The starting design is a nanobody that sits against a helical face of the ribonuclease VapC from Pseudomonadota. All structures and binding effects here are evaluated by computer, not measured.

Target sequence: MLRYMLDTNICIALLKGRAQKLQNRCNEEAAGLCISSITLYELQTGVEKSRMRVKSQALLHALLANLPVTGFDEAAAVHSGEIRGHLEKQGTPIGPCDTLIAGHARSTGLIIVTDNEKEFRRVDGLIVENWLRV

Starting nanobody: QVQLVESGGGLVQAGGSLRLSCAASGFTGRILATAWYRQAPGKEREWVAAIYERGGLTRYADSVKGRFTISRDNAKNTVYLQMNSLKPEDTAVYYCNVLTDGYGFDTDEYWGQGTQVTVSA

The two are predicted to dock like this:
């Protein structure tokens, strides 16, 4: 049963291999982890821009072997639109892709795992954890 | 022991074809990608083509698109580079490169010894 959606920055931290505590926690929670297809889009964009395209693509595939990709659907879009509209009215917007990921996690009842907790905590009805910090 | 066995290189006239093979054995990790690189005398090694285990994704350098085709025989654990419409500028040593699962979310990288391709005018 899925419990946690990792954001893009957490996935980048895993790919860099410098976060042993993050790796350990991901191993402990392995069966409950996923990423949004929005995160896949962002990671694939990074691969396309890389000087080491072959290696970067292979690393992404190694990550995906252990992290199911959840499709961004109609419910995710509705939640994301509400989040964006609300935050813009307050004058406190967050990044466009972060808005989509937040809406996706909220629409599926998943906990968002991020190192950008200040921005994600602006989203009502979203549980936020940071596995890079205690 | 890990082995990459490259074959299929040689001398060919311009316009001709060759098929390179890269047979992989002895790997303990899953092969994620196999790529071909080439290096002409006095030039930097350049990427040519890649094939990935996931989804059968293939990619090509612009200089070879439409002329070269990379493919994989999973039963033989062998990757092929079919090179058609060869030009003198394709002359190089061609290297097989294999990336496997490494520790954590990392890869291990292996290189073949290279096979010479010479395209005469």

Numbering runs sequentially along each chain, not by an antibody scheme. The binder's Ala35, Trp47, Ala50 and Leu99 surround the target's Val54, while Leu32, Leu99 and Thr107 meet its Ala58. In CDR2, Tyr52, Arg54 and Leu57 cover the target's Gln57, His61 and Leu64, and Arg59 forms a salt bridge with its Glu48. In CDR3, Phe105 reaches a patch around the target's Leu14 and Leu63.

Each mutant is compared with the parent sequence, meaning the best design so far.

## Mutant 1: Y52W and F105L

The binder's Tyr52 lies against the target's Gln57 and His61, and Phe105 against Leu14, Gln23, Leu63 and Asn66. What this pair does, basically, is leave predicted binding as it was, so the parent stays.

Trp52 adds target contacts at Val54, including a backbone hydrogen bond, and Ala58. Leu105 settles among Leu14, Leu15, Ala62 and Leu63. The binder's Leu99 loses Ala58, however, so gains and losses may cancel.

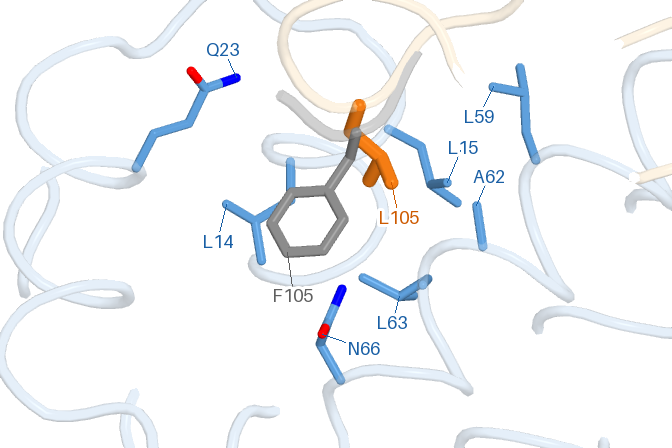
F105L near Leu14 and Leu63, with the old side chain gray, the new one orange and target residues blue. Only one of the repeated predictions is pictured each time, with dashes for its possible hydrogen bonds; the discussion ignores those that don't recur across predictions.

## Mutant 2: R54Y and L99W

The binder's Arg54 rests on the target's His61 and Leu64, and Leu99 on Val54, Lys55 and Ala58. The takeaway is that predicted binding deteriorates.

Tyr54 keeps both partners, but Trp99 loses Val54, and the binder's Leu57 leaves Gln57. Tryptophan may be too bulky here, though either change could be responsible.

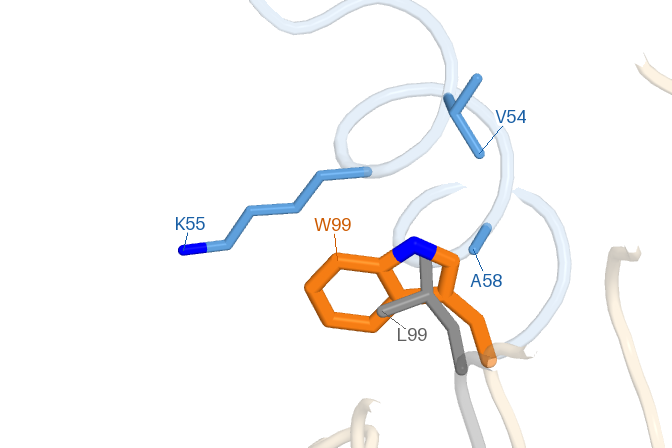
L99W beside the target's Val54, Lys55 and Ala58.

## Mutant 3: R54D and D106Y

The binder's Arg54 contacts the target's His61 and Leu64, while Asp106 only grazes Leu59. With these changes, the target is expected to be held far more weakly.

No reliable pose emerges. Aspartate reverses the charge at 54 and shortens its reach, which may matter, as may the bulk of Tyr106.

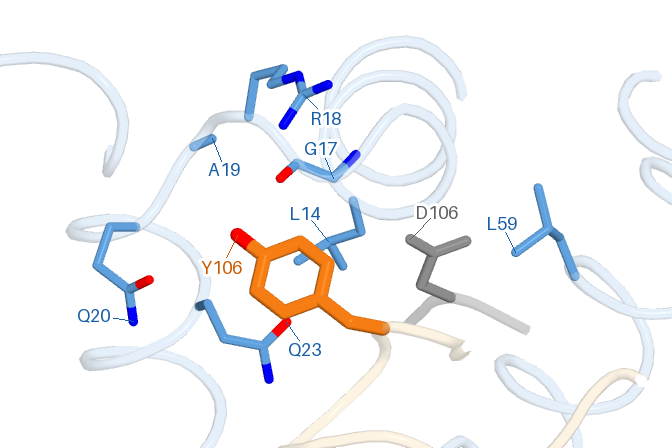
D106Y with the target's Leu14, Gln23 and Leu59.

## Mutant 4: L32G and L57I

The binder's Leu32, in CDR1, touches the target's Ala58, and Leu57 touches Gln57. The modelled interface after these changes is much less stable.

The binder's placement becomes uncertain. Glycine removes a hydrophobic side chain and may loosen CDR1, although isoleucine's different branching could also contribute.

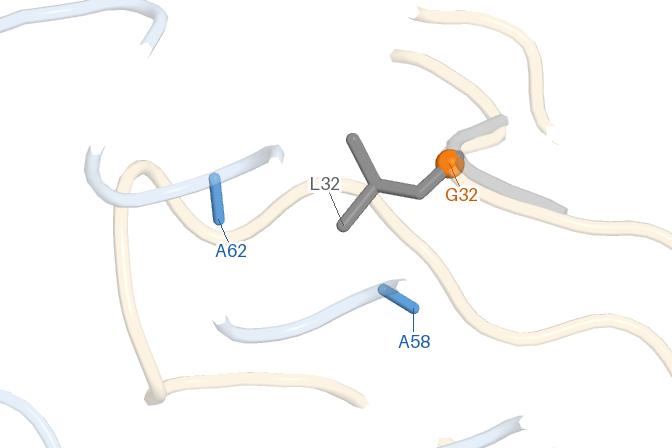
L32G laid onto the parent's pose, near the target's Ala58 and Ala62.

## Mutant 5: R30N and T107Q

The binder's Arg30 brushes the target's Ala65, and Thr107 sits against Ala58 and Leu59. Carrying both changes, the computed complex appears far less stable than the parent's.

There is no dependable pose to inspect. A longer polar side chain at 107 may suit its nonpolar neighbours poorly, but its effect is not isolated.

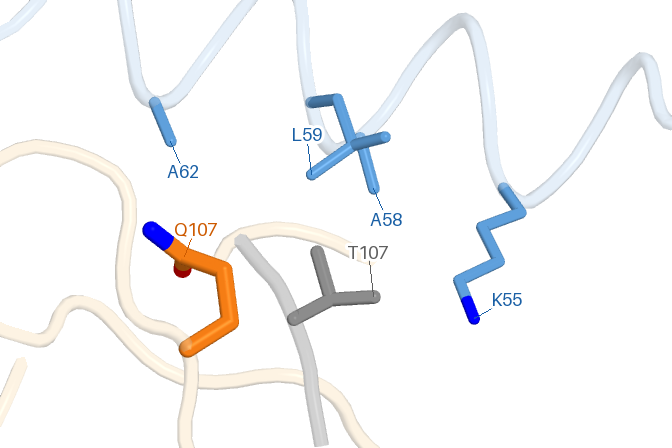
T107Q beside the target's Lys55, Ala58 and Leu59.

## Mutant 6: G29N and T107I

The binder's Gly29 has no lasting target contact, while Thr107 meets Ala58 and Leu59. This mutant is predicted to be a better binder and becomes the parent.

Ile107 keeps both partners and adds the target's Lys55. Isoleucine preserves threonine's branching but replaces its hydroxyl with hydrocarbon, plausibly a better match for this surface. Asn29 makes no steady contact, though it could help indirectly.

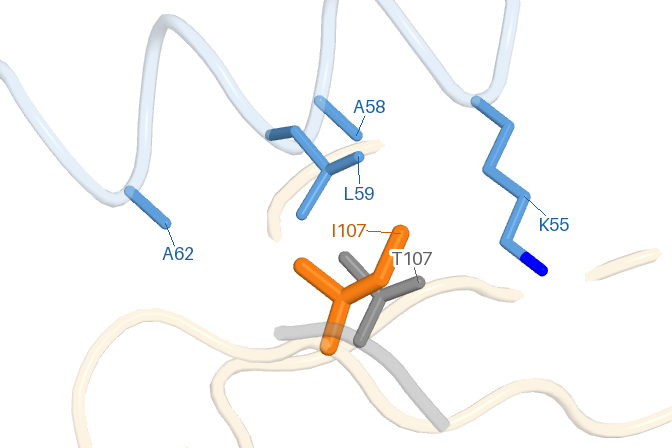
T107I beside the target's Lys55, Ala58 and Leu59.

## Mutant 7: A35F and G104L

In the current parent, Ala35 lightly touches the target's Val54, and Gly104 skims Gln23. Together, these changes sharply reduce predicted binding.

The complex cannot be modelled with confidence. Both changes put bulk where there was little, so Phe35 may crowd the interface or Leu104 may restrict CDR3's shape.

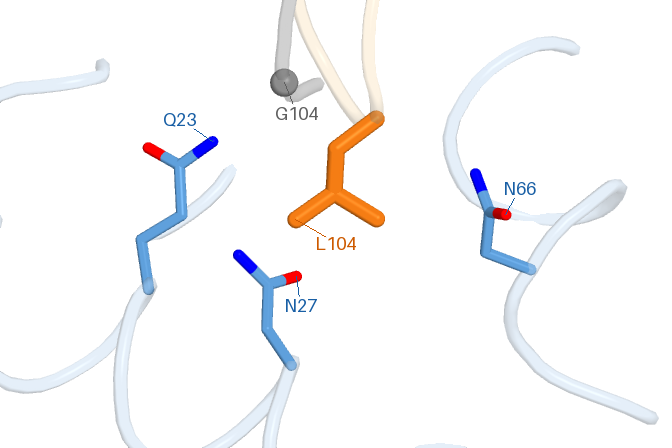
G104L laid onto the parent's pose, near the target's Gln23, Asn27 and Asn66.

## Mutant 8: G102I and F105L

The binder's Gly102 makes no consistent target contact, and Phe105 lies against Leu14, Leu63 and Asn66. Here the takeaway is that predicted binding improves, and both changes join the parent.

Leu105 keeps Leu14 and Leu63 and trades polar Asn66 for Ala62, a more uniformly hydrophobic setting. Ile102 finds no regular partner but might stiffen the loop. Since F105L was part of a neutral pair in mutant 1, it cannot take sole credit.

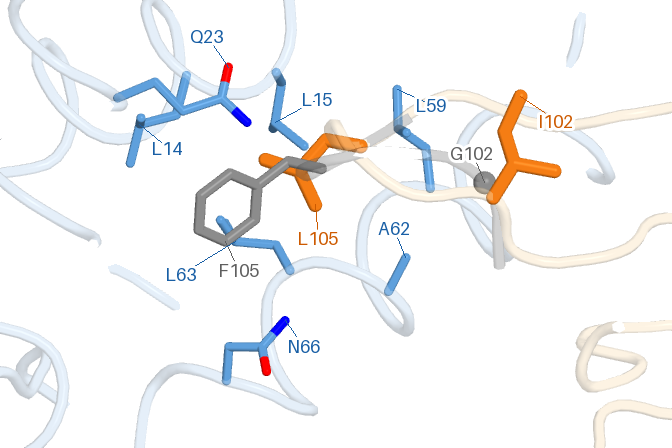
F105L and G102I, with the target's Leu14, Ala62, Leu63 and Asn66.

## Mutant 9: R54Y and D101L

The binder's Arg54 leans on the target's His61 and Leu64, while Asp101 just reaches Ala62. Should these changes be adopted, the target is expected to be held more weakly.

Both new residues keep the old contacts. The binder's Leu105 gains Leu15, while Leu99 loses Ala58. R54Y has now appeared in two weaker mutants, suggesting that arginine suits this position better, though the contacts do not show why.

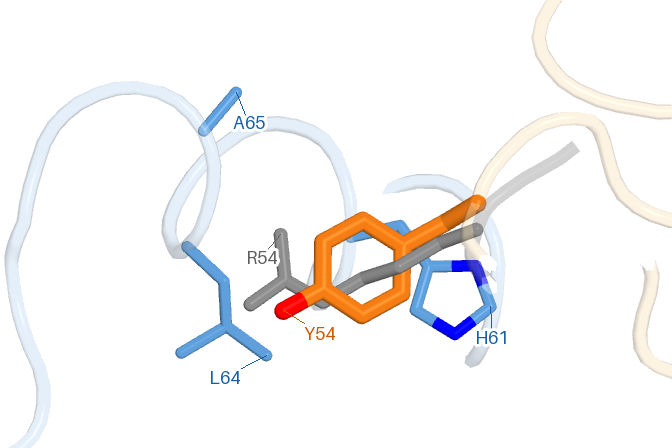
R54Y beside the target's His61, Leu64 and Ala65.

## Mutant 10: R30N and L99M

The binder's Arg30 grazes the target's Ala65, and Leu99 fits against Val54, Lys55 and Ala58. The modelled interface after this pair is plausibly less stable.

Asn30 loses steady contact, and Met99 only skims leucine's three partners. New hydrogen bonds, from the binder's Tyr52 to the Val54 backbone and from Arg59 to Gln57, do not compensate. Flexible methionine may fill the space less snugly than leucine.

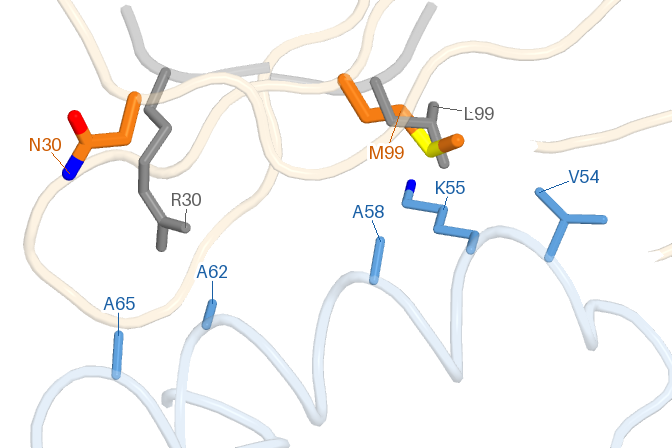
L99M and R30N, with the target's Val54, Lys55, Ala58 and Ala65.

## Mutant 11: L32F and L99D

The binder's Leu32 and Leu99 share the target's Ala58, and Leu99 also covers Val54 and Lys55. With both replaced, the predicted complex appears far less stable than the parent's.

No convincing pose is found. Burying aspartate against nonpolar residues is probably costly, even with Lys55 nearby, and Phe32 may add crowding.

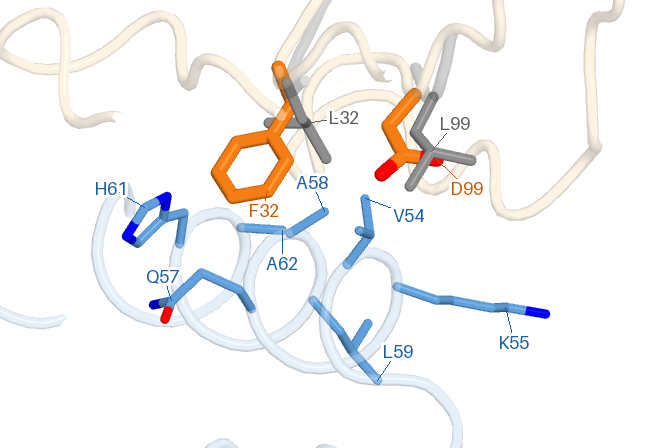
L99D and L32F laid onto the parent's pose, around the target's Val54, Lys55 and Ala58.

## Mutant 12: R30G and Y52F

The binder's Arg30 makes slight contact with the target's Ala65, and Tyr52 spans Val54, Gln57 and His61. By prediction, this is probably a neutral pair, and the parent stays.

Phe52 retains all three partners, Gly30 has no steady one, and the binder's Leu105 gains Leu59. The ring at 52 seems to matter more than its hydroxyl, and Arg30 looks dispensable.

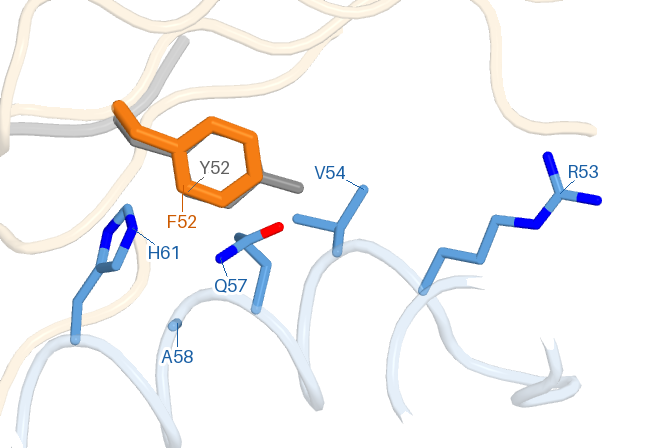
Y52F beside the target's Val54, Gln57 and His61.

## Mutant 13: Y52E and R54W

The binder's Tyr52 covers the target's Val54, Gln57 and His61, while Arg54 covers His61 and Leu64. What these changes do is greatly reduce predicted binding.

The pose is too uncertain to read. Glutamate lacks the flat aromatic face shared by the residues tolerated at 52, but losing Arg54 could matter too.

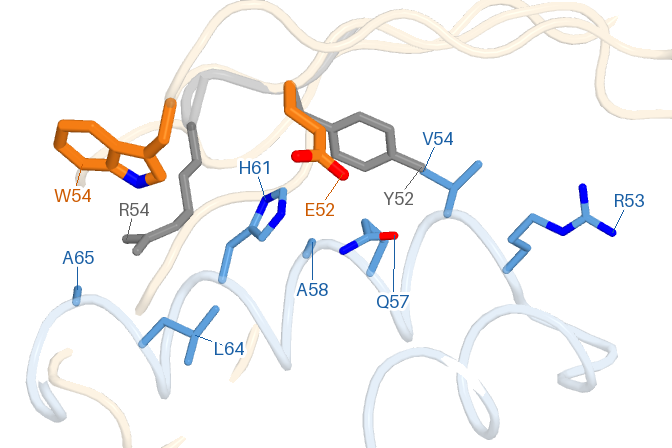
Y52E and R54W laid onto the parent's pose, near the target's Gln57, His61 and Leu64.

## Mutant 14: R30P and E53T

The binder's Arg30 brushes the target's Ala65, and Glu53 has no stable partner on the target. The takeaway for this pair is that predicted binding improves, making it the new parent.

Neither new residue touches the target consistently, and the binder's Leu105 loses Ala62, so contacts do not explain the gain. Proline might help hold CDR1 in shape.

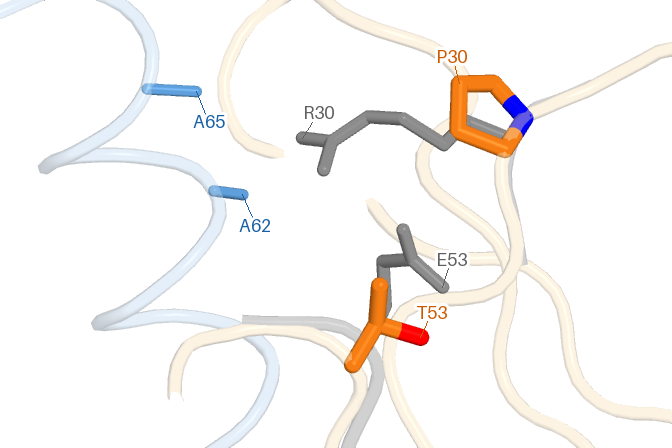
R30P and E53T, with the target's Ala62 and Ala65.

## Mutant 15: L99V and L105I

The binder's Leu99 meets the target's Val54, Lys55 and Ala58, and Leu105 meets Leu14 and Leu63. With these changes, the target is predicted to be held more weakly.

Val99 keeps only Ala58, and Ile105 merely grazes Gln23. The binder's Leu32 also loses Ala62, and gains by Trp47, Ile107 and Glu109 do not make up the difference. Side chains that branch close to the backbone apparently miss surfaces that leucine reaches.

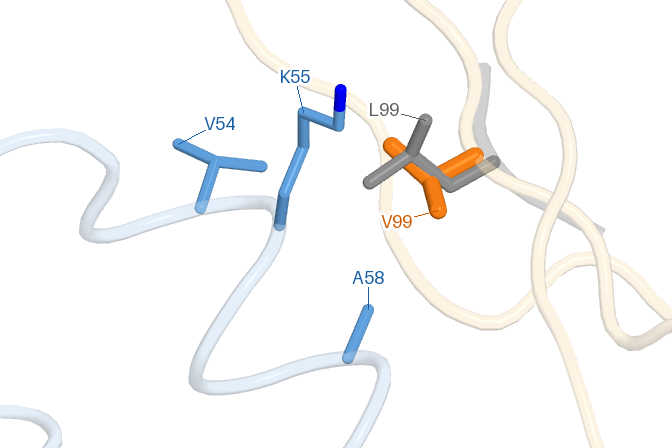
L99V beside the target's Val54, Lys55 and Ala58.

## What the target wants

The best design is mutant 14, which carries G29N, R30P, E53T, G102I, F105L and T107I. It is predicted to bind far better than the start, with a confidently modelled interface.

Final sequence: QVQLVESGGGLVQAGGSLRLSCAASGFTNPILATAWYRQAPGKEREWVAAIYTRGGLTRYADSVKGRFTISRDNAKNTVYLQMNSLKPEDTAVYYCNVLTDIYGLDIDEYWGQGTQVTVSA

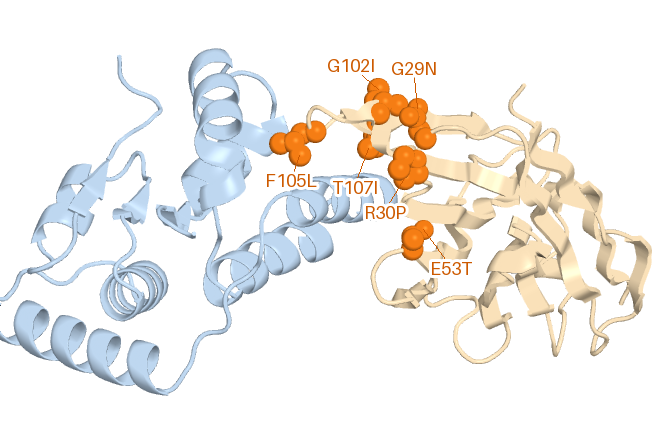
The final complex, with the target pale blue, the binder pale orange and side chains that differ from the start as orange spheres.

The predictions favor closely fitted hydrophobic side chains along the target's helix at Val54, Lys55 and Ala58. On the binder, that means leucine at 32 and 99, a small residue at 35, the framework's Trp47 and isoleucine at 107. They also favor an aromatic ring at 52, Arg54 over the target's His61 and Leu64, Leu57 against Gln57, and leucine at 105 against Leu14 and Leu63. Binder Arg59 and Glu109 add salt bridges to the target's Glu48 and Lys55. Positions 29, 30, 53 and 102 may help through loop shape.

Because every change came in a pair, individual effects remain inferences. Still, the predictions argue against replacing Leu32, Arg54 or Leu99, adding bulk at 35 or 104, putting glutamine at 107, or placing acidic residues at 52, 54 or 99.